The target, a Fur family transcriptional regulator from *Sulfobacillus*, has the sequence MNQRGVSAESLLREKGLRVTAQRRMVLQYLLDHEGSHFTADQVRDALLPLLPELAKGTMYKTLQDLTAVNIVELLPTPQGYALYGLRLKPHQHFYCVACHGWFDVQPNNVEALTFDAPGFVIETVDVTLRGLCPACAKQNTLSTAARAEHKAF
The starting binder, a 70-residue minibinder, has the sequence MMEYEFDDEDNQELTALLDEDSDEGFRRFQELQAEVLRRRFPGYDFYSLIHQLLPNGRWKVYAYYRPKNQ

Predicted complex (target, then binder):
């Protein structure tokens, strides 16, 4: 049981997907690592001990099906590879330009995230912050180069 | 990087190839997407493709490219 008490089977049924072993195992892995993002190869490598016959194509198809029903989100990285993670709660993303890590973040006040968009129907809002994650920022306090570069504009 | 959405005919073929649930189907799925992009945008080399199945059942690609040398 994950931290939310939500089962992979119930999520699949809620979204109208047949419960297959591959779908359940992939989704359960993501539920057990809520807040993290992975490449398809990383998820496959983690599941191979439990599903030694898991082909790359099957893994890819499974993630795409989950993405299409909004259980999973796909993040195309600037480096040219895709990351996959859960889309169960509204959240935004932070990209660390030093370690290239992707982190979930929340706005301090969800109601403050508004837009002057009269007549538009806003279905989603996606925000990506860029900068240094806490670990990289701590290392960077031992160097003044990053602050000088920030002010150089 | 560019975003490209495939037409109905290509979408049907892409879906069928991935639905084969086989290594060969997956390989051809990847090859077809690259082939369509090379045909549509002949002045570019595409070095990375990220594919996304949209909720409406259509395929979209995030294509990373560079102009061809010369």
């Amino acid at each position: 049981m994950n931290q939310r008490g939500v089962s992979a089977e119930s999520l699949l049924r809620e979204k109208g997907l047949r419960v297959t072993a591959q779908r359940r195992m992939v989704l359960q892995y993501l539920l057990d690592h809520e807040g993290s993002h992975f490449t398809a190869d990383q998820v496959r490598d983690a599941l191979l001990p439990l599903l030694p016959e898991l082909a790359k194509g099957t893994m890819y198809k499974t993630l795409q099906d989950l993405t299409a029903v909004n259980i999973v989100e796909l993040l195309p990285t600037p480096q040219g590879y895709a990351l996959y993670g859960l889309r169960l709660k509204p959240h935004q993303h932070f990209y660390c330009v030093a370690c290239h890590g992707w982190f979930d973040v929340q706005p301090n006040n969800v109601e403050a995230l508004t837009f002057d968009a009269p007549g538009f129907v806003i279905e989603t809002v996606d925000v990506t912050l860029r900068g240094l994650c806490p670990a990289c920022a701590k290392q960077n306090t031992l160097s003044t180069a990053a602050r000088a570069e920030h002010k150089a504009f | 990087m560019m975003e490209y959405e495939f037409d109905d005919e290509d979408n049907q073929e892409l879906t069928a190839l991935l639905d084969e649930d086989s290594d060969e189907g997956f390989r051809r799925f990847q090859e077809l997407q690259a082939e369509v992009l090379r045909r549509r945008f002949p002045g570019y080399d595409f070095y990375s493709l990220i594919h996304q199945l949209l909720p409406n059942g259509r395929w979209k690609v995030y294509a990373y490219y560079r102009p061809k040398n010369q």

Fur family proteins are typically metal-responsive regulators that bind DNA. The structures below are computed, and so is the direction of every change in binding; no measurement has confirmed either.

The site on the target combines a helical face with a neighbouring stretch of strand and loop. The helical part presents K56, G57, T58, Y60, K61, Q64 and A68, a mixture of polar, charged and aromatic groups. The strand part, from L74 to A82, is less polar, with L74, P76, Y81 and A82 around the small G80.

The starting binder meets the helical face with L18, at the end of its first helix, with D21 in the following loop, and with F26 and F29 on its second helix. Strand 2 crosses between the two parts of the site: H51 and L53 face the target's helices, while S48 and I50 reach the strands. On strand 3, W59 lies against Q64, Y62 against P76, and Y64 near G80. Each mutant below is compared with the current lead, which at the outset is this starting design.

### Mutant 1: W59Y, Y62L

Both mutations fall on strand 3 of the binder. W59 covers the target's Q64 with a broad aromatic surface, and Y62 rests against P76. W59Y keeps a smaller ring, whereas Y62L removes the ring altogether.

The mutant scores far below the current lead and is expected to reduce affinity strongly, so the lead stays as it is. The model no longer places the binder reliably, and no new contacts can be read from it. A likely reason is the loss of aromatic surface at both positions, but the two contributions cannot be separated.

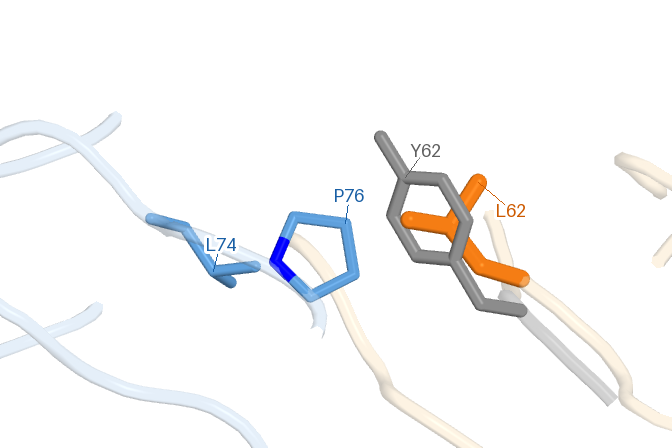
Close-up of Y62L with the target's L74 and P76; the old side chain is gray, the new one orange and the target's residues blue. Dashes in these pictures mark polar contacts in a single prediction; the text counts only contacts that most of the models share.

### Mutant 2: I50Y

I50 sits on strand 2, where its branched aliphatic side chain touches L74, P76, G80, Y81 and A82 of the target. I50Y puts a much larger aromatic ring with a polar hydroxyl in the same place.

This single mutation is expected to reduce affinity by a large margin, and the lead is retained. The binder again has no dependable placement in the prediction, so the fate of the individual contacts is unknown. The tyrosine is probably too bulky for a spot that isoleucine already fills.

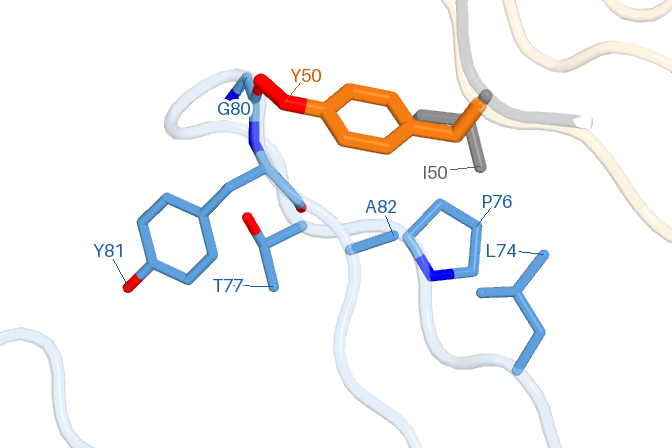
Close-up of I50Y with the target's L74, P76, T77, G80, Y81 and A82.

### Mutant 3: D21E

D21 lies in the loop between the binder's two helices, and its side chain hydrogen-bonds to the target's T58. D21E keeps the negative charge and lengthens the side chain by one carbon.

The mutant scores above the current lead and replaces it; D21E is carried forward. E21 now lies against both T58 and K61, and its backbone hydrogen-bonds to T58. Nearby, the side chain of the binder's D23 gains a hydrogen bond to the backbone of K56. The longer acidic side chain plausibly helps by coming closer to the positively charged K61.

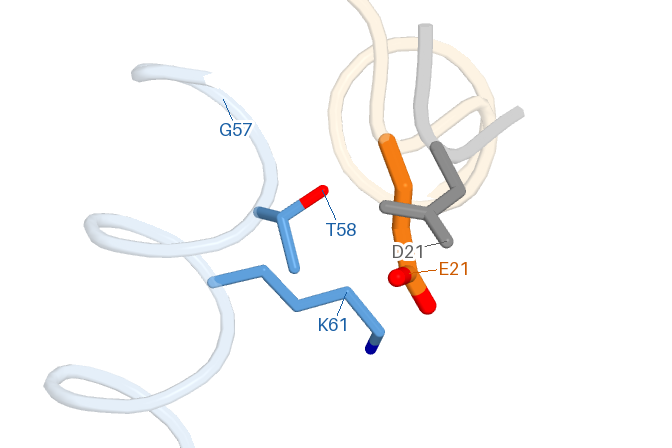
Close-up of D21E with the target's G57, T58 and K61.

### Mutant 4: I50K

The mutation returns to I50 on strand 2, still in contact with L74, P76, G80, Y81 and A82. I50K exchanges the compact aliphatic group for a long, flexible side chain with a positive charge.

Affinity is expected to fall sharply, and the D21E design remains the lead. As with I50Y, the prediction gives no trustworthy placement to inspect. The likely difficulty is the charge, which would have to give up water among mostly nonpolar neighbours.

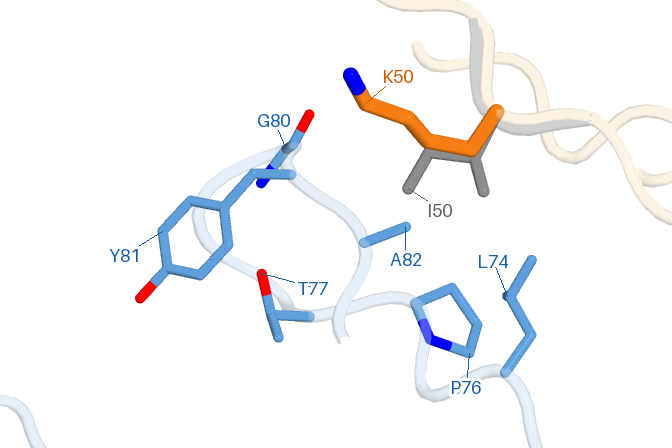
Close-up of I50K with the target's L74, P76, T77, G80, Y81 and A82.

### Mutant 5: I50V, H51P, Y64F

Three mutations come together. I50V trims one carbon from the side chain that faces the target's strands. H51P replaces a histidine whose side chain touches and hydrogen-bonds to Y60, and whose backbone bonds to Y60 and Q64. On strand 3, Y64F removes the hydroxyl that hydrogen-bonds to the backbone of T77; the ring of Y64 also lies against G80.

The triple mutant scores above the current lead and becomes the new one, with all three mutations carried forward. V50 keeps P76, G80, Y81 and A82 but loses L74. P51 still touches Y60 and keeps its backbone hydrogen bond to Q64, while F64 moves onto T77 and P78. Q52, itself unchanged, gains contact with T67. One plausible reason is that less polar side chains suit this part of the site, though the gain cannot be assigned to any one mutation.

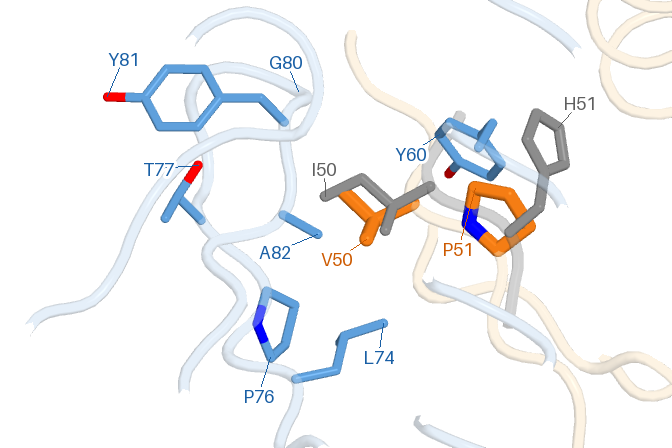
Close-up of I50V and H51P with the target's Y60, L74, P76, T77, G80, Y81 and A82.

### Mutant 6: Q52V, W59E

Q52, on strand 2, touches T67 and L74 of the target, and W59 on strand 3 covers Q64. Q52V shortens the first side chain and removes its amide; W59E turns a large aromatic into a charged carboxylate.

The mutant scores far below the current lead, which stays in place. No settled arrangement of the binder emerges, so the contacts cannot be compared. Losing the tryptophan's surface to a charged group is a reasonable suspect, but Q52V may contribute as well.

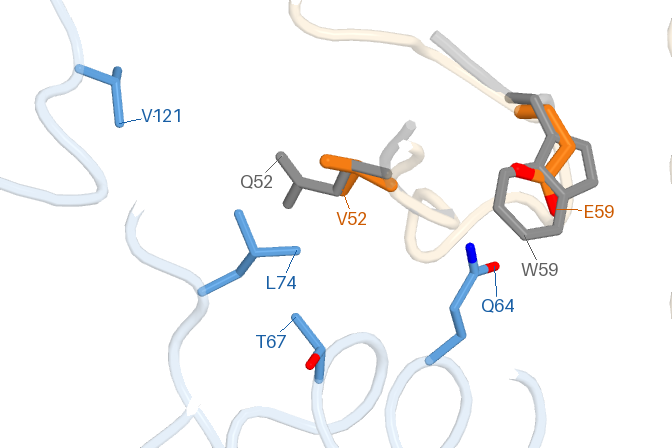
Close-up of Q52V and W59E with the target's Q64, T67, L74 and V121.

### Mutant 7: L18F, F64Y

L18, on helix 1, lies against Y60 and K61, and F64 on strand 3 lies against T77 and P78. L18F introduces a larger aromatic side chain, while F64Y restores the hydroxyl present in the starting design.

The pair scores below the current lead and is not kept. F18 reaches Q64 in addition to its former neighbours. Y64 regains the hydrogen bond to the backbone of T77 and touches P78 and G80, but E21 loses its contact with T58. These contacts do not clearly explain the decline; the added bulk at position 18 may disturb the nearby loop.

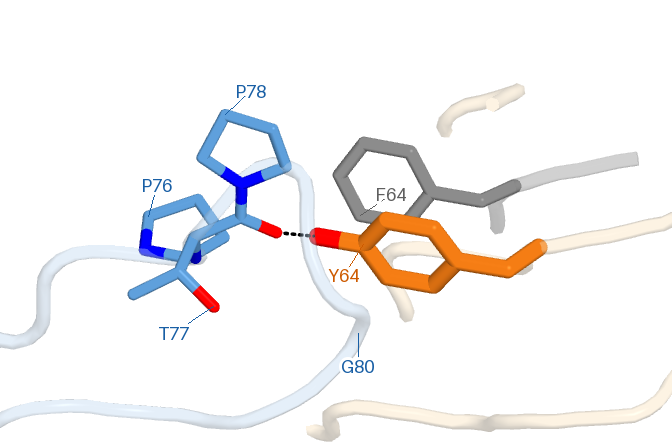
Close-up of F64Y with the target's P76, T77, P78 and G80.

### Mutant 8: Y44R

Y44 is on strand 2 of the binder but has no lasting contact with the target. Y44R replaces an aromatic side chain with a long, positively charged one.

The score is essentially level with that of the current lead, so affinity is expected to hold and the lead is unchanged. R44 finds no lasting contact either. Its distance from the target probably explains why even a large chemical change matters so little.

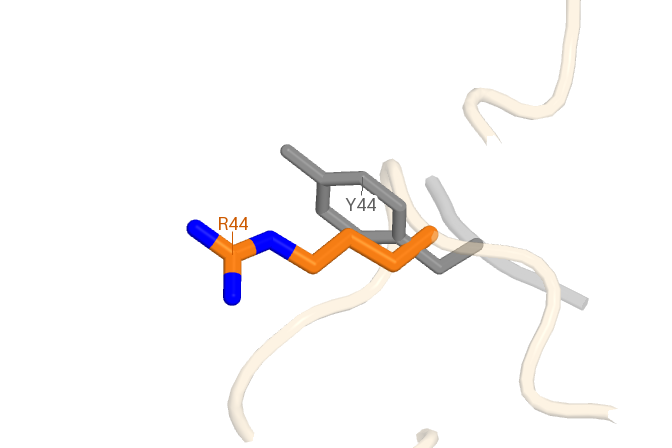
Close-up of Y44R, with no target residue close enough to be drawn.

### Mutant 9: F26Y

F26, on helix 2, sets its ring against K56, G57 and Y60. F26Y adds a hydroxyl and leaves the aromatic ring in place.

Predicted affinity is about equal to that of the current lead, and F26 stays. Y26 keeps G57 and Y60 but no longer touches K56. The retained ring probably accounts for the tolerance, since it still meets Y60.

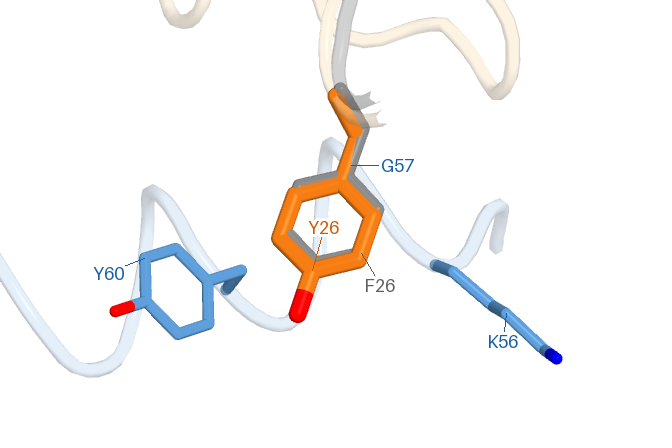
Close-up of F26Y, the old binder laid onto the new pose, with the target's K56, G57 and Y60.

### Mutant 10: D19N, V50T

D19, at the end of helix 1, forms a salt bridge with K61, and V50 touches P76, G80, Y81 and A82. D19N removes the negative charge at nearly constant size. V50T likewise keeps the size and branching of valine but adds a hydroxyl.

The double mutant is on a par with the current lead, which is kept. N19 still lies against K61, without the salt bridge. T50 touches L74, P76 and A82 but gives up G80 and Y81. The close match in size at both positions may be why the pair is tolerated, although opposing small effects could also cancel.

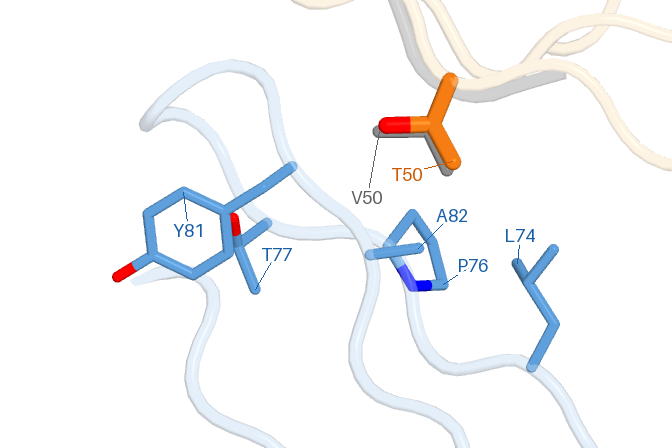
Close-up of V50T, the old binder laid onto the new pose, with the target's L74, P76, T77, Y81 and A82.

### Mutant 11: P67L

P67 lies near the end of strand 3 and makes no lasting contact with the target. P67L exchanges its rigid ring for a flexible aliphatic side chain.

No real change in affinity is expected, and the lead stands. L67 remains away from the target, which is the simplest explanation for the neutral result.

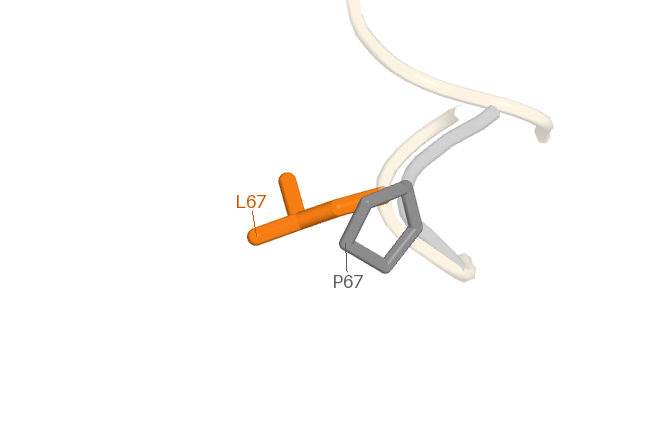
Close-up of P67L, the old binder laid onto the new pose, with no target residue close enough to be drawn.

### Mutant 12: P51F, Q52L

These mutations are neighbours on strand 2. P51 touches Y60 and makes a backbone hydrogen bond to Q64; Q52 touches T67 and L74. P51F brings in a large ring, and Q52L replaces the amide with a nonpolar group.

The mutant scores far below the current lead and is set aside. F51 keeps the earlier contacts and adds Q64, while L52 retains only L74. On strand 3, F64 loses T77. These modest differences do not account for so large a fall. Greater bulk at 51 or the missing amide at 52 could be responsible, and the pair does not tell them apart.

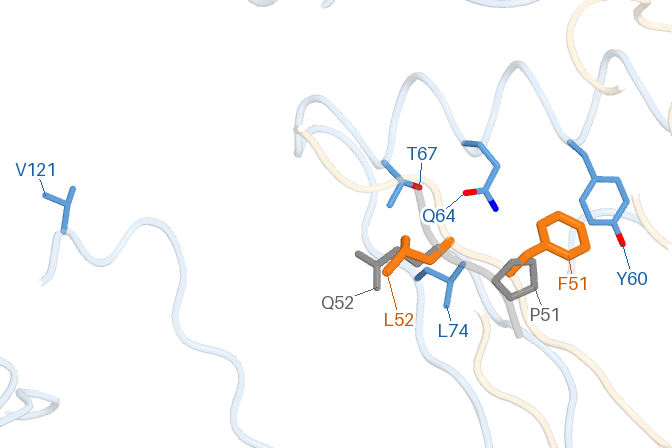
Close-up of P51F and Q52L with the target's Y60, Q64, T67, L74 and V121.

### Mutant 13: E21S, F26M, L53I

E21 touches T58 and K61 and hydrogen-bonds to T58 through its backbone. F26 covers K56, G57 and Y60, and L53 on strand 2 touches Q64 and A68 with a backbone hydrogen bond to Q64. E21S removes the charge and most of the length, F26M removes the ring, and L53I moves the branch of the aliphatic side chain.

Affinity is expected to drop by a large amount, leaving the lead as before. S21 has no lasting contact, M26 only grazes Y60, and I53 keeps Q64 but loses A68. P51 also comes away from Y60. The fall fits a combined loss of charge and aromatic surface against the target's helices, without showing which mutation costs most.

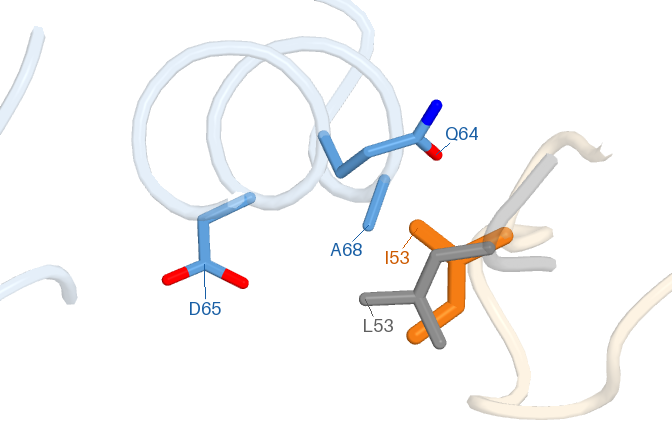
Close-up of L53I with the target's Q64, D65 and A68.

### Mutant 14: P55K

P55, at the end of strand 2, has only a marginal contact with A68 of the target. P55K puts a long, positively charged side chain there.

The mutant scores neither clearly above nor clearly below the current lead, which remains. K55 brushes A68 and N70 without forming a firm contact. A side chain at the margin of the interface probably has little influence, whatever its charge.

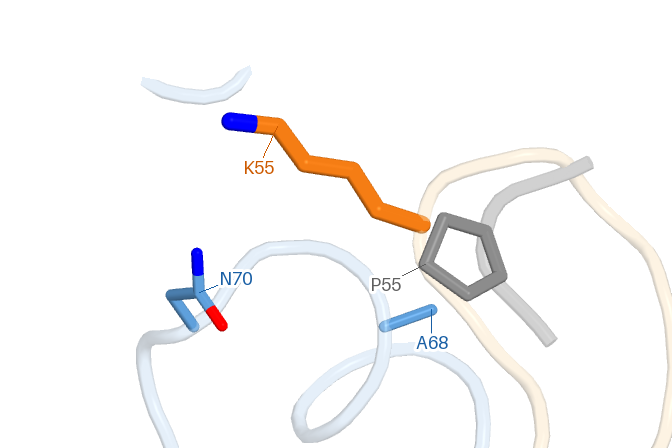
Close-up of P55K with the target's A68 and N70.

### Mutant 15: L18V

L18 again lies against Y60 and K61 from helix 1. L18V shortens this side chain by one carbon while keeping it aliphatic.

Predicted affinity is nearly unchanged, so L18 is retained. V18 holds both contacts, although P51 loses its own contact with Y60. The smaller nonpolar group apparently still provides enough surface here.

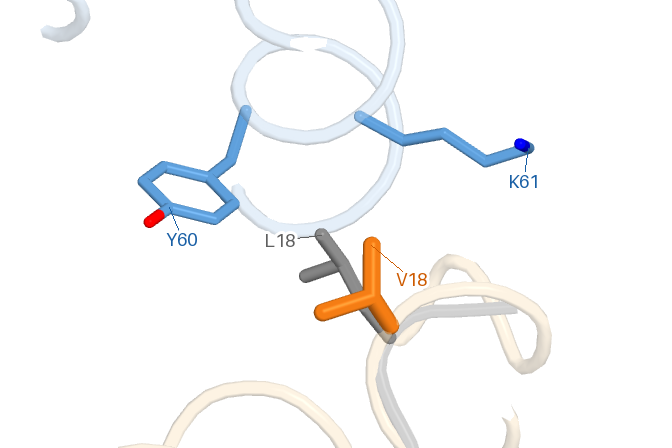
Close-up of L18V, the old binder laid onto the new pose, with the target's Y60 and K61.

### Mutant 16: E3R, L53W

E3 is on strand 1, without lasting contact with the target, and L53 lies against Q64 and A68. E3R reverses a charge, and L53W replaces a medium-sized aliphatic group with the largest natural side chain.

The double mutant scores far below the current lead, which is kept. Its placement on the target is too uncertain for any contact to be trusted. Tryptophan's bulk beside A68 is a plausible cause, but the charge reversal at position 3 cannot be excluded.

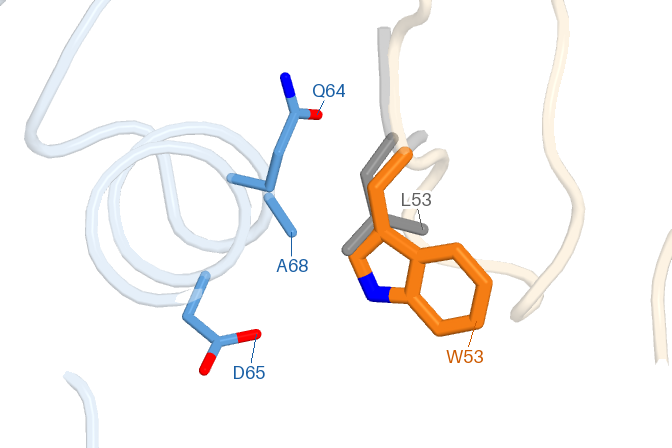
Close-up of L53W with the target's Q64, D65 and A68.

### Mutant 17: E21D, V50I

Both mutations restore residues of the starting design. E21 touches T58 and K61 and makes its backbone hydrogen bond to T58; V50 touches P76, G80, Y81 and A82. E21D shortens the acidic side chain, and V50I adds one carbon.

The mutant is predicted to bind about as well as the current lead, and neither mutation is kept. D21 has only a slight contact with T58, while I50 recovers L74 alongside the contacts of V50. P51 gains a backbone hydrogen bond to Y60, and F64 loses T77. The larger isoleucine may offset the shorter acid, but the pair cannot confirm this.

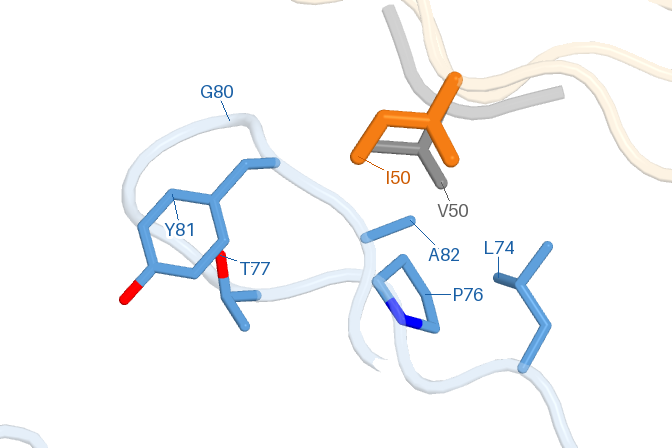
Close-up of V50I with the target's L74, P76, T77, G80, Y81 and A82.

### Mutant 18: F29L, Q30K

These neighbours are on helix 2. F29 lies against Y60, whereas Q30 has no lasting contact with the target. F29L replaces a ring with a smaller aliphatic group, and Q30K introduces a positive charge on a longer side chain.

The pair scores above the current lead and becomes the new one, carrying both mutations forward. L29 no longer has a lasting contact, but the side chain of K30 hydrogen-bonds to the backbone of G80, and M1 comes to rest against P76. In exchange, E21 loses its backbone hydrogen bond to T58, F26 loses G57, and P51 loses Y60. The new polar contact made by the longer lysine is a plausible source of the gain, though F29L cannot be ruled out.

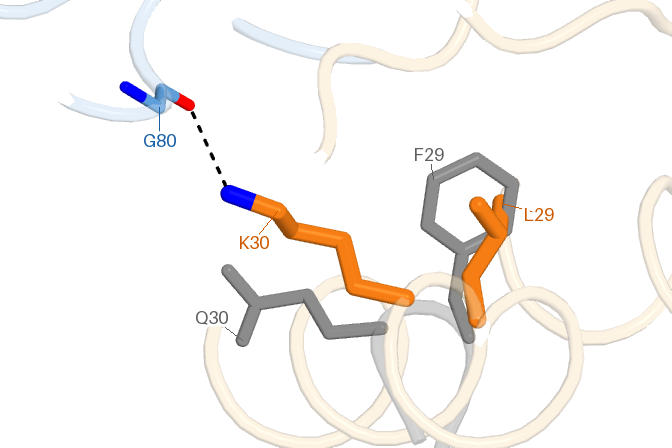
Close-up of Q30K and F29L, the old binder laid onto the new pose, with the target's G80.

### Mutant 19: P55D

P55 still has only a marginal contact with A68. P55D places a short, negatively charged side chain at this position.

The score stays level with that of the current lead, which is not replaced. D55 grazes A68 much as the proline does. Such slight contact probably leaves the new charge with little to act on.

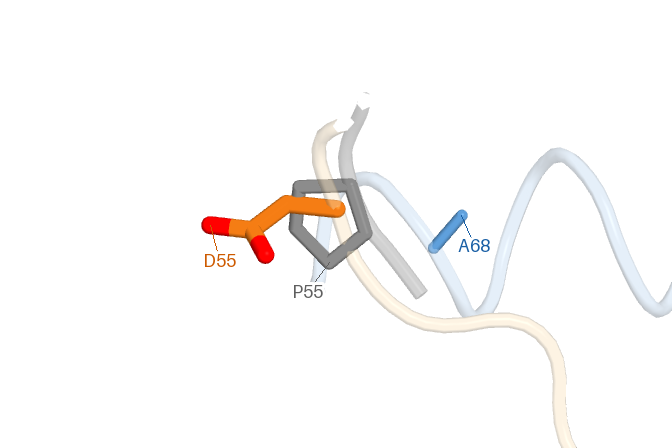
Close-up of P55D with the target's A68.

### The final design and what the target favours

The best design overall is the lead established by F29L and Q30K, which also carries D21E, I50V, H51P and Y64F. It scores far above the starting design, and its interface is predicted with confidence. Its sequence is MMEYEFDDEDNQELTALLDEESDEGFRRLKELQAEVLRRRFPGYDFYSLVPQLLPNGRWKVYAFYRPKNQ

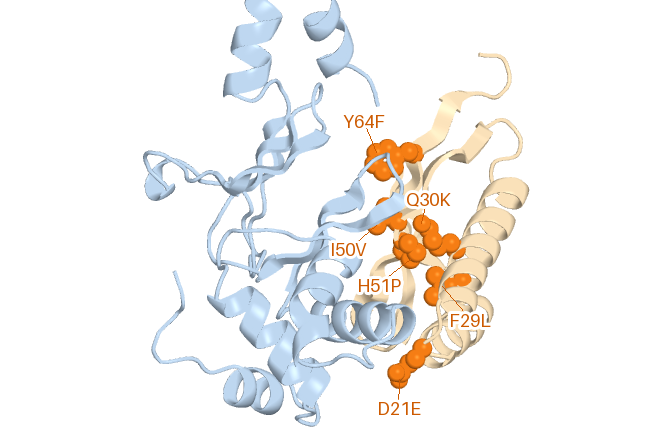
The whole final complex, with the target in pale blue, the binder in pale orange and the side chains that differ from the start as orange spheres.

The predictions favour a binder that treats the two parts of the site differently. Against the target's helices, position 18 calls for a modest aliphatic side chain: leucine and valine perform alike, while phenylalanine appears only in a weaker pair. Position 26 favours an aromatic ring, with or without a hydroxyl; methionine fares badly, but only alongside two other mutations. At position 21, an acid near T58 and K61 is favoured. Glutamate improves on aspartate in the starting design, yet the later return to aspartate, together with V50I, costs little. D19 forms a salt bridge with K61, although its loss is tolerated when paired with V50T.

Strand 2 carries the centre of the interface. Position 50 wants a compact, branched side chain against L74, P76, G80, Y81 and A82. Valine, isoleucine and, in a pair, threonine are all compatible with good scores, whereas tyrosine and lysine, each tested alone, are strongly disfavoured. L53 suits Q64 and A68 better than the isoleucine and tryptophan variants, but each of those came with other changes. The same caution applies to Q52, whose replacements by valine and leucine appear only in failing pairs, and to P51, where phenylalanine does.

On strand 3, the predictions favour keeping W59 and the aromatic Y62, again on evidence from combined mutations. Phenylalanine at position 64 fits beside P76, T77 and P78. On helix 2, lysine at position 30 offers a hydrogen bond to the backbone of G80, though its benefit is not separated from that of F29L. Positions 44, 55 and 67 tolerate substitution and offer little leverage. The clearest things to avoid are bulk or charge at position 50; simultaneous changes to several contacting residues of strands 2 and 3 also carry a high predicted risk.